Q: The target is the bacterial molecular chaperone DnaJ, and the binder is a nanobody.

Target sequence: MGKYEEITKARKVLGLKEVATLQDIKNRYRELLKEWHPDLSNDNKEIRREKTVEIISAYRALMDYCEQYRFSFSKEEVEKYISPEEMWAKRFGRDPIWGNYSDDEQDEGI

Starting nanobody: QVQLVESGGGLVQPGRSLRLSCAASGYNIGYLDMAWYRQAPGKQRELVASITYRGSINYADSVKGRFTISRDNGKNTVYLQMNSLKPEDTAVYYCNVRNLDYWGQGTQVTVSS

The predicted pose of the binder on its target:
């Protein structure tokens, strides 16, 4: 299995879209372990063990990918984002952002 | 569908060596923490050696310097090289995914004079 197929399988196991934050990955992992870990139920222990192995493997594949990712710290890359002060200046006199991005779909991606 | 199969056990004289293998199917052991346990008759299972998915290794004091755990992710297999075997090493040896109570069938090692 190639690297793309491995990462794609892992992403789908956790129910993640093609872009996700580290926190998204961690949240999905915790949610799935809470649902499936065999120590949390005596029912269907073998199935739960198999699912838990799959979840752990998917999580670790994605985290290893993320840890090996080379972030650019160049001036051009770093300056692409808005500082907190710039964000406040642009939003002064407006309601704070309170909504989530469309991450509600994470719970459906199992 | 997920299986751990131990092999390599047998009857050997004290001071000799054996190499145990644990072949996994249905999942990639490269992302799992793996361990060898053993259980002598009438005793509880005890940890012998462990290896984390990133390669950190731990041994029980009774086997340090004599046993070596390793893995070959390409063969999806964990090994236990057992040197300088003693009669007290006699046990059924089990491969395990750490902290998940997920065991192979075991392989018998008997060390007798």
């Amino acid at each position: 299995m190639g690297k793309y197929e491995e990462i794609t399988k892992a992403r789908k196991v956790l129910g993640l879209k093609e872009v996700a934050t580290l926190q998204d990955i961690k949240n999905r992992y915790r949610e799935l372990l809470k649902e499936w870990h065999p120590d949390l139920s005596n029912d269907n222990k073998e199935i739960r063990r198999e699912k838990t192995v799959e979840i752990i493997s998917a999580y670790r594949a994605l985290m290893d990918y993320c840890e090996q990712y080379r972030f650019s710290f160049s001036k051009e890359e770093v300056e692409k984002y808005i500082s907190p002060e710039e964000m406040w200046a642009k939003r002064f006199g407006r309601d704070p952002i309170w909504g989530n991005y469309s991450d509600d779909e994470q719970d459906e991606g199992i | 569908q997920v299986q751990l199969v131990e092999s390599g056990g047998g009857l050997v004289q004290p001071g000799r060596s054996l190499r145990l293998s644990c072949a996994a199917s249905g999942y990639n052991i490269g992302y799992l923490d793996m361990a060898w346990y053993r259980q002598a008759p009438g005793k509880q299972r005890e940890l012998v050696a462990s290896i984390t998915y990133r390669g950190s290794i731990n041994y029980a004091d009774s086997v340090k310097g004599r046993f070596t755990i390793s893995r070959d992710n390409g063969k999806n297999t964990v090994y236990l090289q057992m040197n300088s075997l003693k009669p007290e090493d006699t046990a059924v040896y089990y491969c395990n995914v750490r902290n998940l109570d997920y065991w192979g069938q075991g392989t018998q090692v008997t060390v007798s004079s």

How does the starting design sit?

A: Structures and binding outcomes here are all predictions, untested by experiment. Numbering runs sequentially along each chain, without an antibody scheme.

The nanobody lies along a mostly helical surface. In CDR1, Y27 and L32 rest on target V53, Y31 reaches target E6, S57, R60 and A61, and D33 pairs with target R60. In CDR2, Y53 also meets R60, while R54 pairs with target D64 and E67. CDR3 covers target R49, T52, V53 and I56, and framework V2 touches target E50.

Q: Each design edits the parent, the best so far. What does L32E/D33V/R54N do? L32 touches target V53, D33 forms a salt bridge with target R60, and R54 bridges to target D64 and E67.

A: Predicted binding is sharply reduced, with no reliable placement of the nanobody. Losing the salt bridges and putting a charge beside a valine could both contribute.

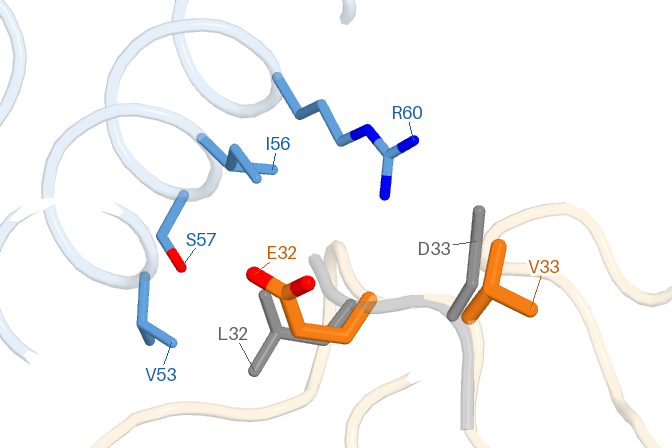
L32E and D33V overlaid on the parent's pose near target V53 and R60, with old side chains gray, new ones orange and target residues blue. Each close-up shows one of several predicted models, with close polar atoms joined by dashes; some don't hold up in repeat predictions, and the text doesn't count them.

Q: And L32H/Y53K? Binder L32 rests on target V53, and binder Y53 on target R60.

A: Predicted binding is greatly reduced, and the pose is uncertain. Histidine is more polar than leucine, and lysine may repel the target arginine.

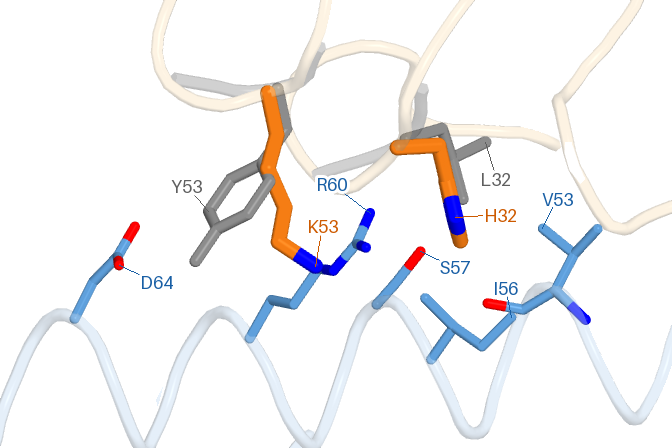
L32H and Y53K overlaid on the parent's pose near target V53 and R60.

Q: What about Y31K/Y53H? Y31 hydrogen-bonds to target E6, and through its backbone to R60, while lying against S57, R60 and A61. Y53 also leans on R60.

A: There is a large reduction in predicted binding, with no dependable pose. Lysine could pair with target E6 in principle, but probably cannot replace a broad ring.

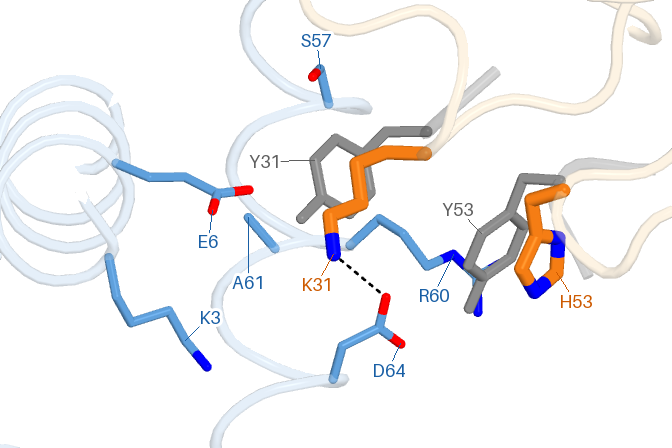
Y31K and Y53H with target E6, R60 and D64.

Q: L32N/R54Y changes the leucine on target V53 and the arginine paired with target D64 and E67. What follows?

A: Predicted binding is heavily reduced, leaving the docking unresolved. Asparagine offers little hydrophobic surface, and tyrosine cannot form salt bridges, so either may be responsible.

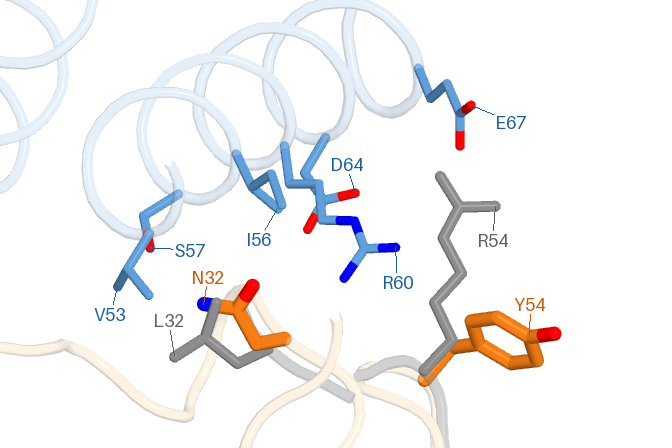
L32N and R54Y overlaid on the parent's pose near target V53, D64 and E67.

Q: How does N28L/Y31S fare? N28 only grazes target E6 and S57, whereas Y31 spans E6, S57, R60 and A61.

A: Predicted binding is much reduced, and no clear pose emerges. Serine keeps a hydroxyl but lacks the ring's reach, making it the likelier cause.

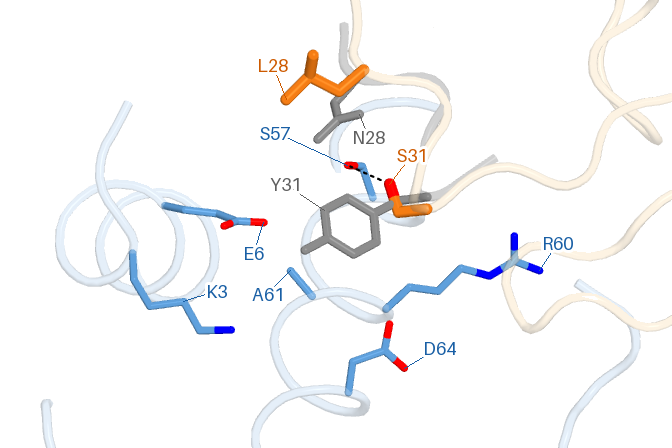
N28L and Y31S with target E6, S57 and R60.

Q: And Y31N/L32K, replacing the ring beside target R60 and the leucine on target V53?

A: The result is strongly reduced predicted binding and an unsettled pose. Two neighboring packing residues become polar, which presumably suits the target's A61 and V53 poorly.

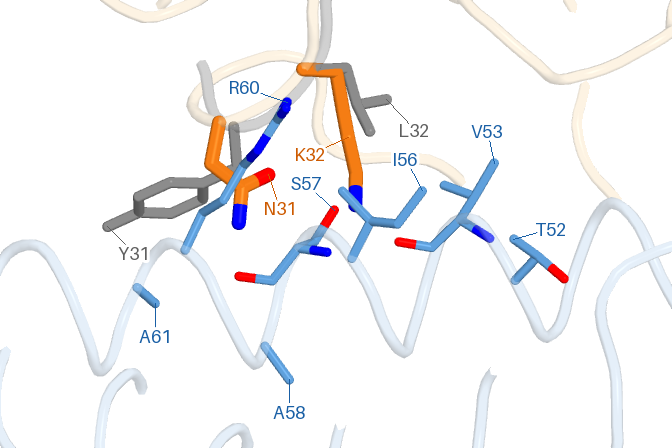
Y31N and L32K overlaid on the parent's pose near target V53, R60 and A61.

Q: Y31I/Y53I replaces both tyrosines that touch target R60. What happens?

A: Predicted binding is steeply reduced, without a trustworthy pose. Hydrophobicity alone seems insufficient: isoleucine has neither a flat face to lay against arginine nor a hydrogen-bond donor for target E6.

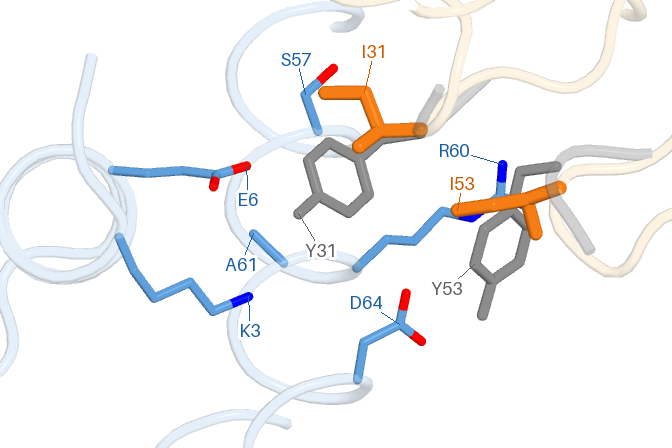
Y31I and Y53I overlaid on the parent's pose near target E6 and R60.

Q: What of Y31S/L32F? Y31 lies by target E6 and R60, and L32 on target V53.

A: Here predicted binding is far reduced, and the placement is doubtful. A ring one position along evidently does not compensate, though both designs carrying Y31S include another edit that could share the blame.

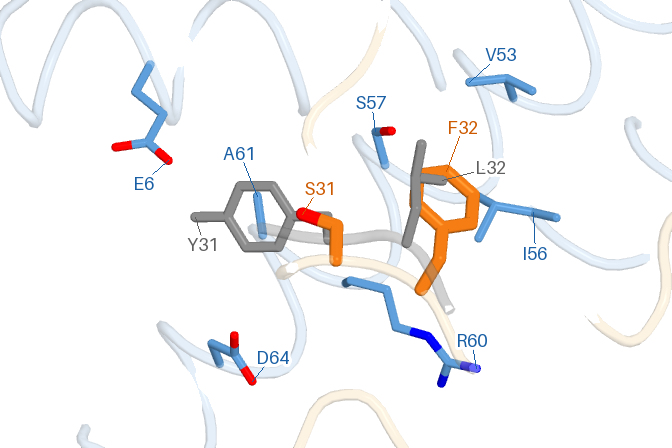
Y31S and L32F with target E6, V53 and R60.

Q: In N28P/I57T/N99F, N28 brushes target E6 and S57, while binder I57 and N99 have no consistent partner. How does that go?

A: Predicted binding is drastically reduced, with no convincing pose. The contacts do not explain it. Proline may distort CDR1, or phenylalanine may disturb CDR3.

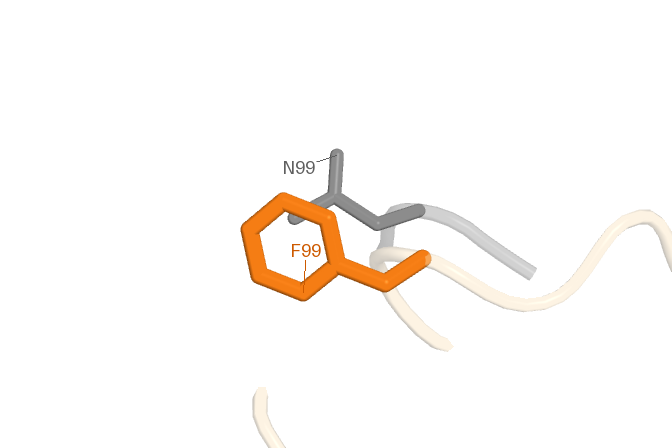
N99F overlaid on the parent's pose, with no target residue near enough to draw.

Q: And Y27K/Y31G/Y102R? Y27 touches target V53, Y31 spans target E6 to A61 across the surface, and Y102 meets target R49 and V53.

A: Predicted binding is severely reduced, and the nanobody finds no definite position. Much aromatic surface disappears, and the new arginine may repel target R49.

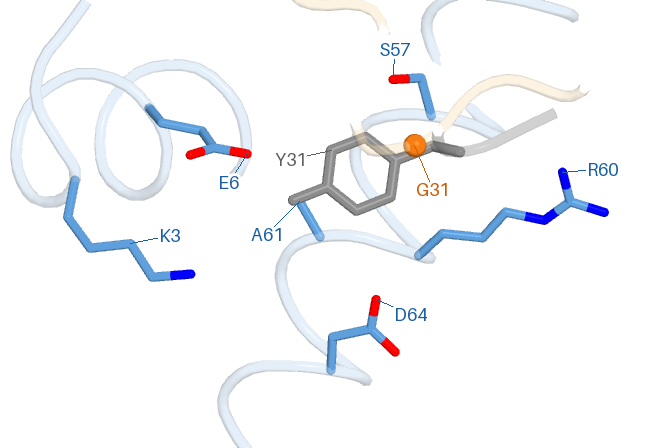
Y31G with target E6, S57, R60 and A61.

Q: What does N28K/L32Y/D33K give? N28 skims target E6 and S57, L32 touches target V53, and D33 pairs with target R60.

A: It gives greatly reduced predicted binding and no reliable pose. D33K puts a positive charge opposite R60, and tyrosine may crowd the leucine's site.

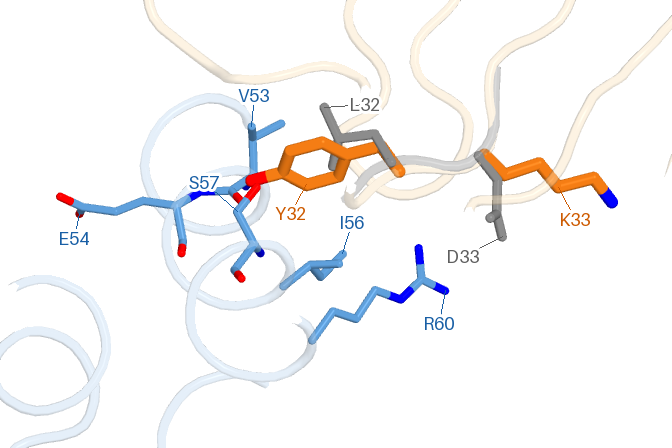
L32Y and D33K overlaid on the parent's pose near target V53 and R60.

Q: What about Y31W/Y102F? Y31 contacts target E6, S57, R60 and A61, and Y102 contacts target R49 and V53.

A: Predicted binding is improved, and this becomes the parent. W31 keeps the hydrogen bonds to target E6 and R60, and its packing extends to D64. F102 keeps the tyrosine's partners. Binder L32 gains target I56 and binder D101 pairs with target K45, although R54 loses its bridge to target D64. Tryptophan plausibly helps by combining a wider ring with an NH donor, but the edits are not separated.

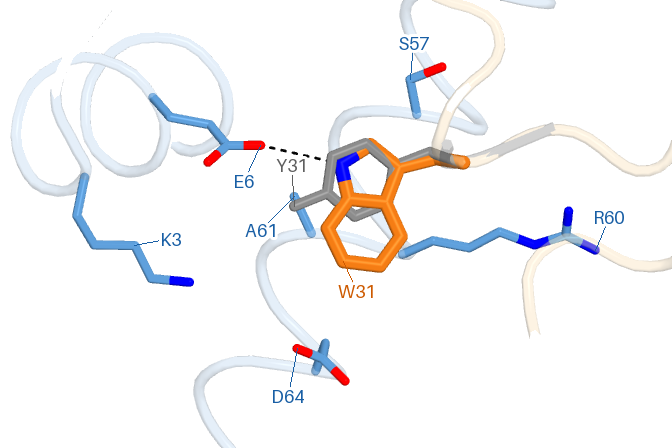
Y31W with target E6, S57, R60, A61 and D64.

Q: And Y53Q/R54Y/L100H? In this parent, Y53 leans on target R60, R54 pairs with target E67, and L100 touches target H37 and T52.

A: Predicted binding is reduced by a wide margin, and the pose is unclear. CDR2 gives up both its ring against arginine and its positive charge, which may be enough whatever H100 does.

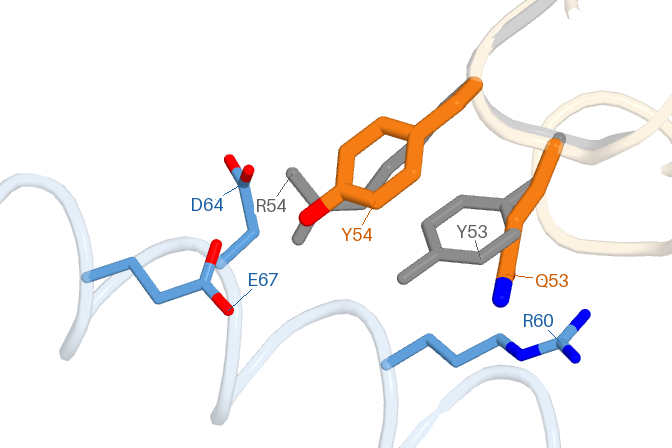
Y53Q and R54Y overlaid on the parent's pose near target R60, D64 and E67.

Q: How does L100A/F102V fare? L100 meets target H37 and T52, and F102 meets target R49 and V53.

A: With these edits predicted binding is improved, and both carry forward. A100 retains only target T52, and V102 only target R49. Binder N99 gains a backbone hydrogen bond to target H37, while D101 loses its bridge to target K45. Smaller side chains may let CDR3 settle closer to the loop holding H37.

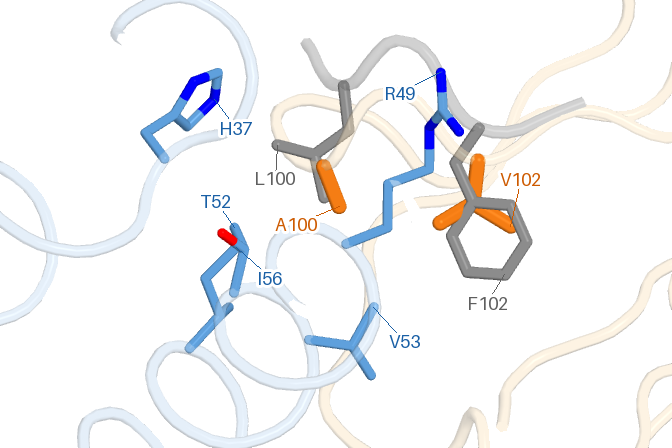
L100A and F102V with target H37, R49, T52 and V53.

Q: What does Y27F/G30K/I57T do? Y27 now touches target V53 and S57, while binder G30 and I57 make no lasting contact.

A: Predicted binding is improved, giving a new parent. F27 stays on target V53, K30 forms a salt bridge with target E6, and T57 remains without a partner. The added charge pair is the most visible explanation, though not an isolated one. I57T also appeared in N28P/I57T/N99F, so it probably did not cause that loss alone.

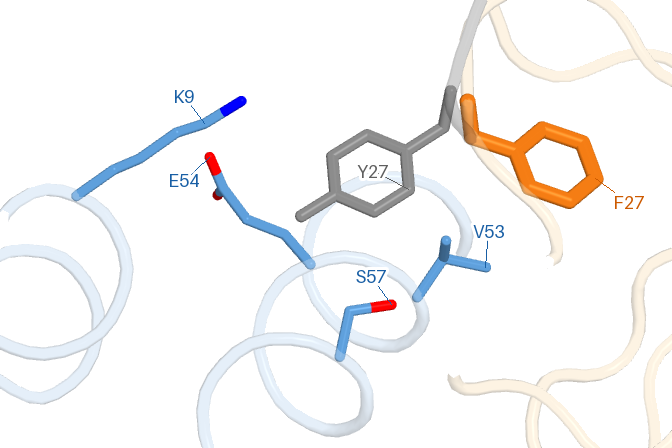
Y27F with target K9, V53, E54 and S57.

Q: And F27L/V102L, where F27 rests on target V53 and V102 on target R49?

A: Predicted binding is reduced, so the parent stays. L27 still touches target V53, but L102 leaves R49 and only grazes V53. Binder Q1 also loses its backbone hydrogen bond to target E50. Shape seems to matter here, since both edits preserve hydrophobicity.

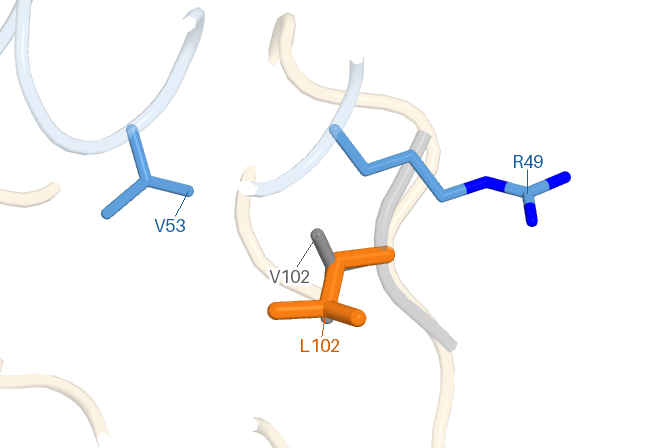
V102L with target R49 and V53.

Q: What about W31Y/N99G/A100L? W31 contacts target E6, S57, R60, A61 and D64, N99's backbone bonds to target H37, and A100 touches target T52.

A: Relative to the parent, predicted binding is reduced. Y31 keeps its hydrogen bonds but no longer reaches target D64, which binder Y53 now touches and hydrogen-bonds. L100 adds target I56, but G99 loses H37, and binder D101 moves away from target P38 and the like-charged D39. The narrower ring or a shifted CDR3 may outweigh the gains.

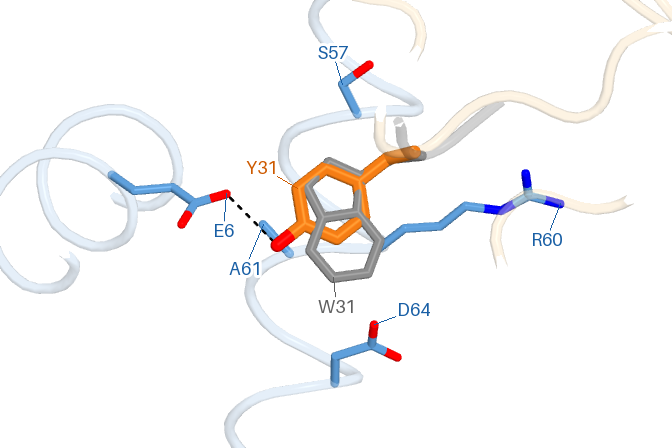
W31Y with target E6, S57, R60, A61 and D64.

Q: L32F/D33S/Y53F changes the leucine now on target I56, the aspartate paired with target R60, and the tyrosine against R60. What results?

A: Predicted binding is sharply reduced. F32 spreads over target V53, I56 and S57, and F53 stays on R60, but S33 hardly reaches that arginine. Binder V2 gains target V53, while Q1 and W31 lose their hydrogen bonds to target E50 and E6, and A100 leaves target T52. The missing salt bridge probably costs, and the bulkier F32 may displace its neighbors.

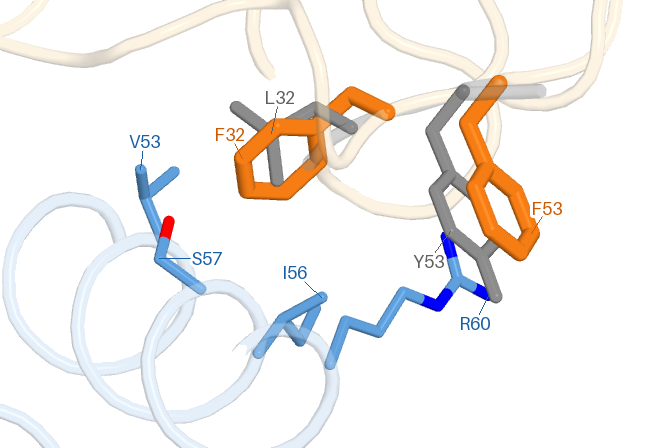
L32F and Y53F with target V53, I56, S57 and R60.

Q: And L32S/D33E/Y53N, at the same positions facing target I56 and R60?

A: Predicted binding is again greatly reduced, this time without a credible pose. Glutamate preserves the charge, but its extra length may fit poorly, and serine and asparagine both sacrifice packing surface.

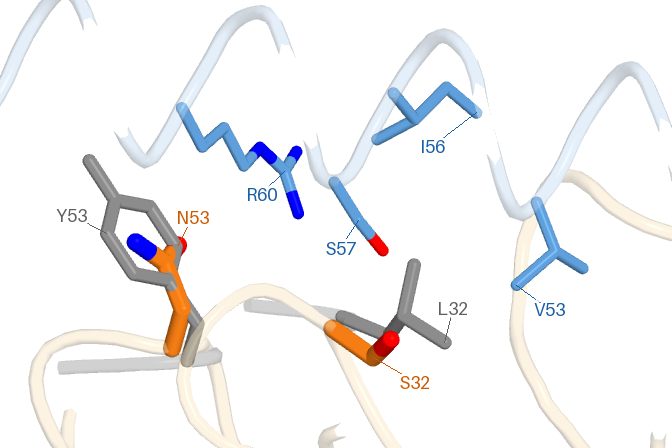
L32S and Y53N overlaid on the parent's pose near target I56 and R60.

Q: Which design is best overall?

A: The one produced by Y27F/G30K/I57T. Relative to the start it carries Y27F/G30K/Y31W/I57T/L100A/Y102V, with greatly improved predicted binding and a confidently modelled interface.

Final nanobody: QVQLVESGGGLVQPGRSLRLSCAASGFNIKWLDMAWYRQAPGKQRELVASITYRGSTNYADSVKGRFTISRDNGKNTVYLQMNSLKPEDTAVYYCNVRNADVWGQGTQVTVSS

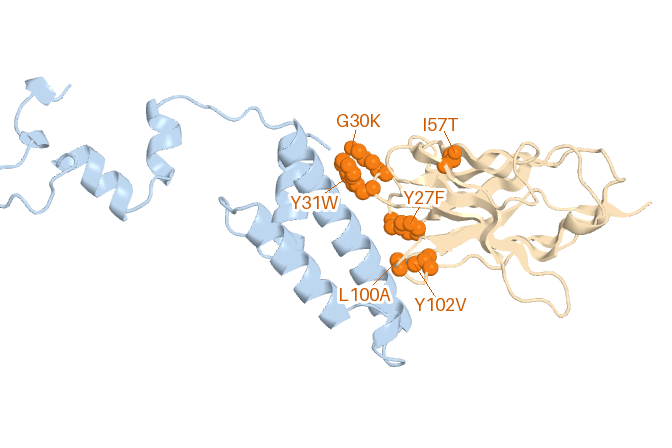
The final complex, with the target pale blue, the binder pale orange and side chains that differ from the start as orange spheres.

Q: What does this target want from a binder?

A: The predictions favor surrounding target R60 with a large aromatic at binder position 31, aspartate at 33 and tyrosine at 53. Tryptophan at 31 offers broad packing and a hydrogen bond to target E6. Positive charges flank this center, with binder K30 facing target E6 and R54 facing target D64 and E67, both paired in the final design.

The target's hydrophobic V53 and I56 suit binder F27 and L32. In CDR3, the predictions favor compact A100 and V102, the N99 backbone bond to target H37, and D101 paired with target R49, despite its nearness to target D39. Framework Q1 and V2 add contacts at target E50.

They disfavor nonaromatic residues at binder 31, positive charge facing target R60, and replacing binder L32, D33, Y53 or R54. Every design changing one of those four has much lower predicted binding, though edits always come in combination, so each position's share remains an inference.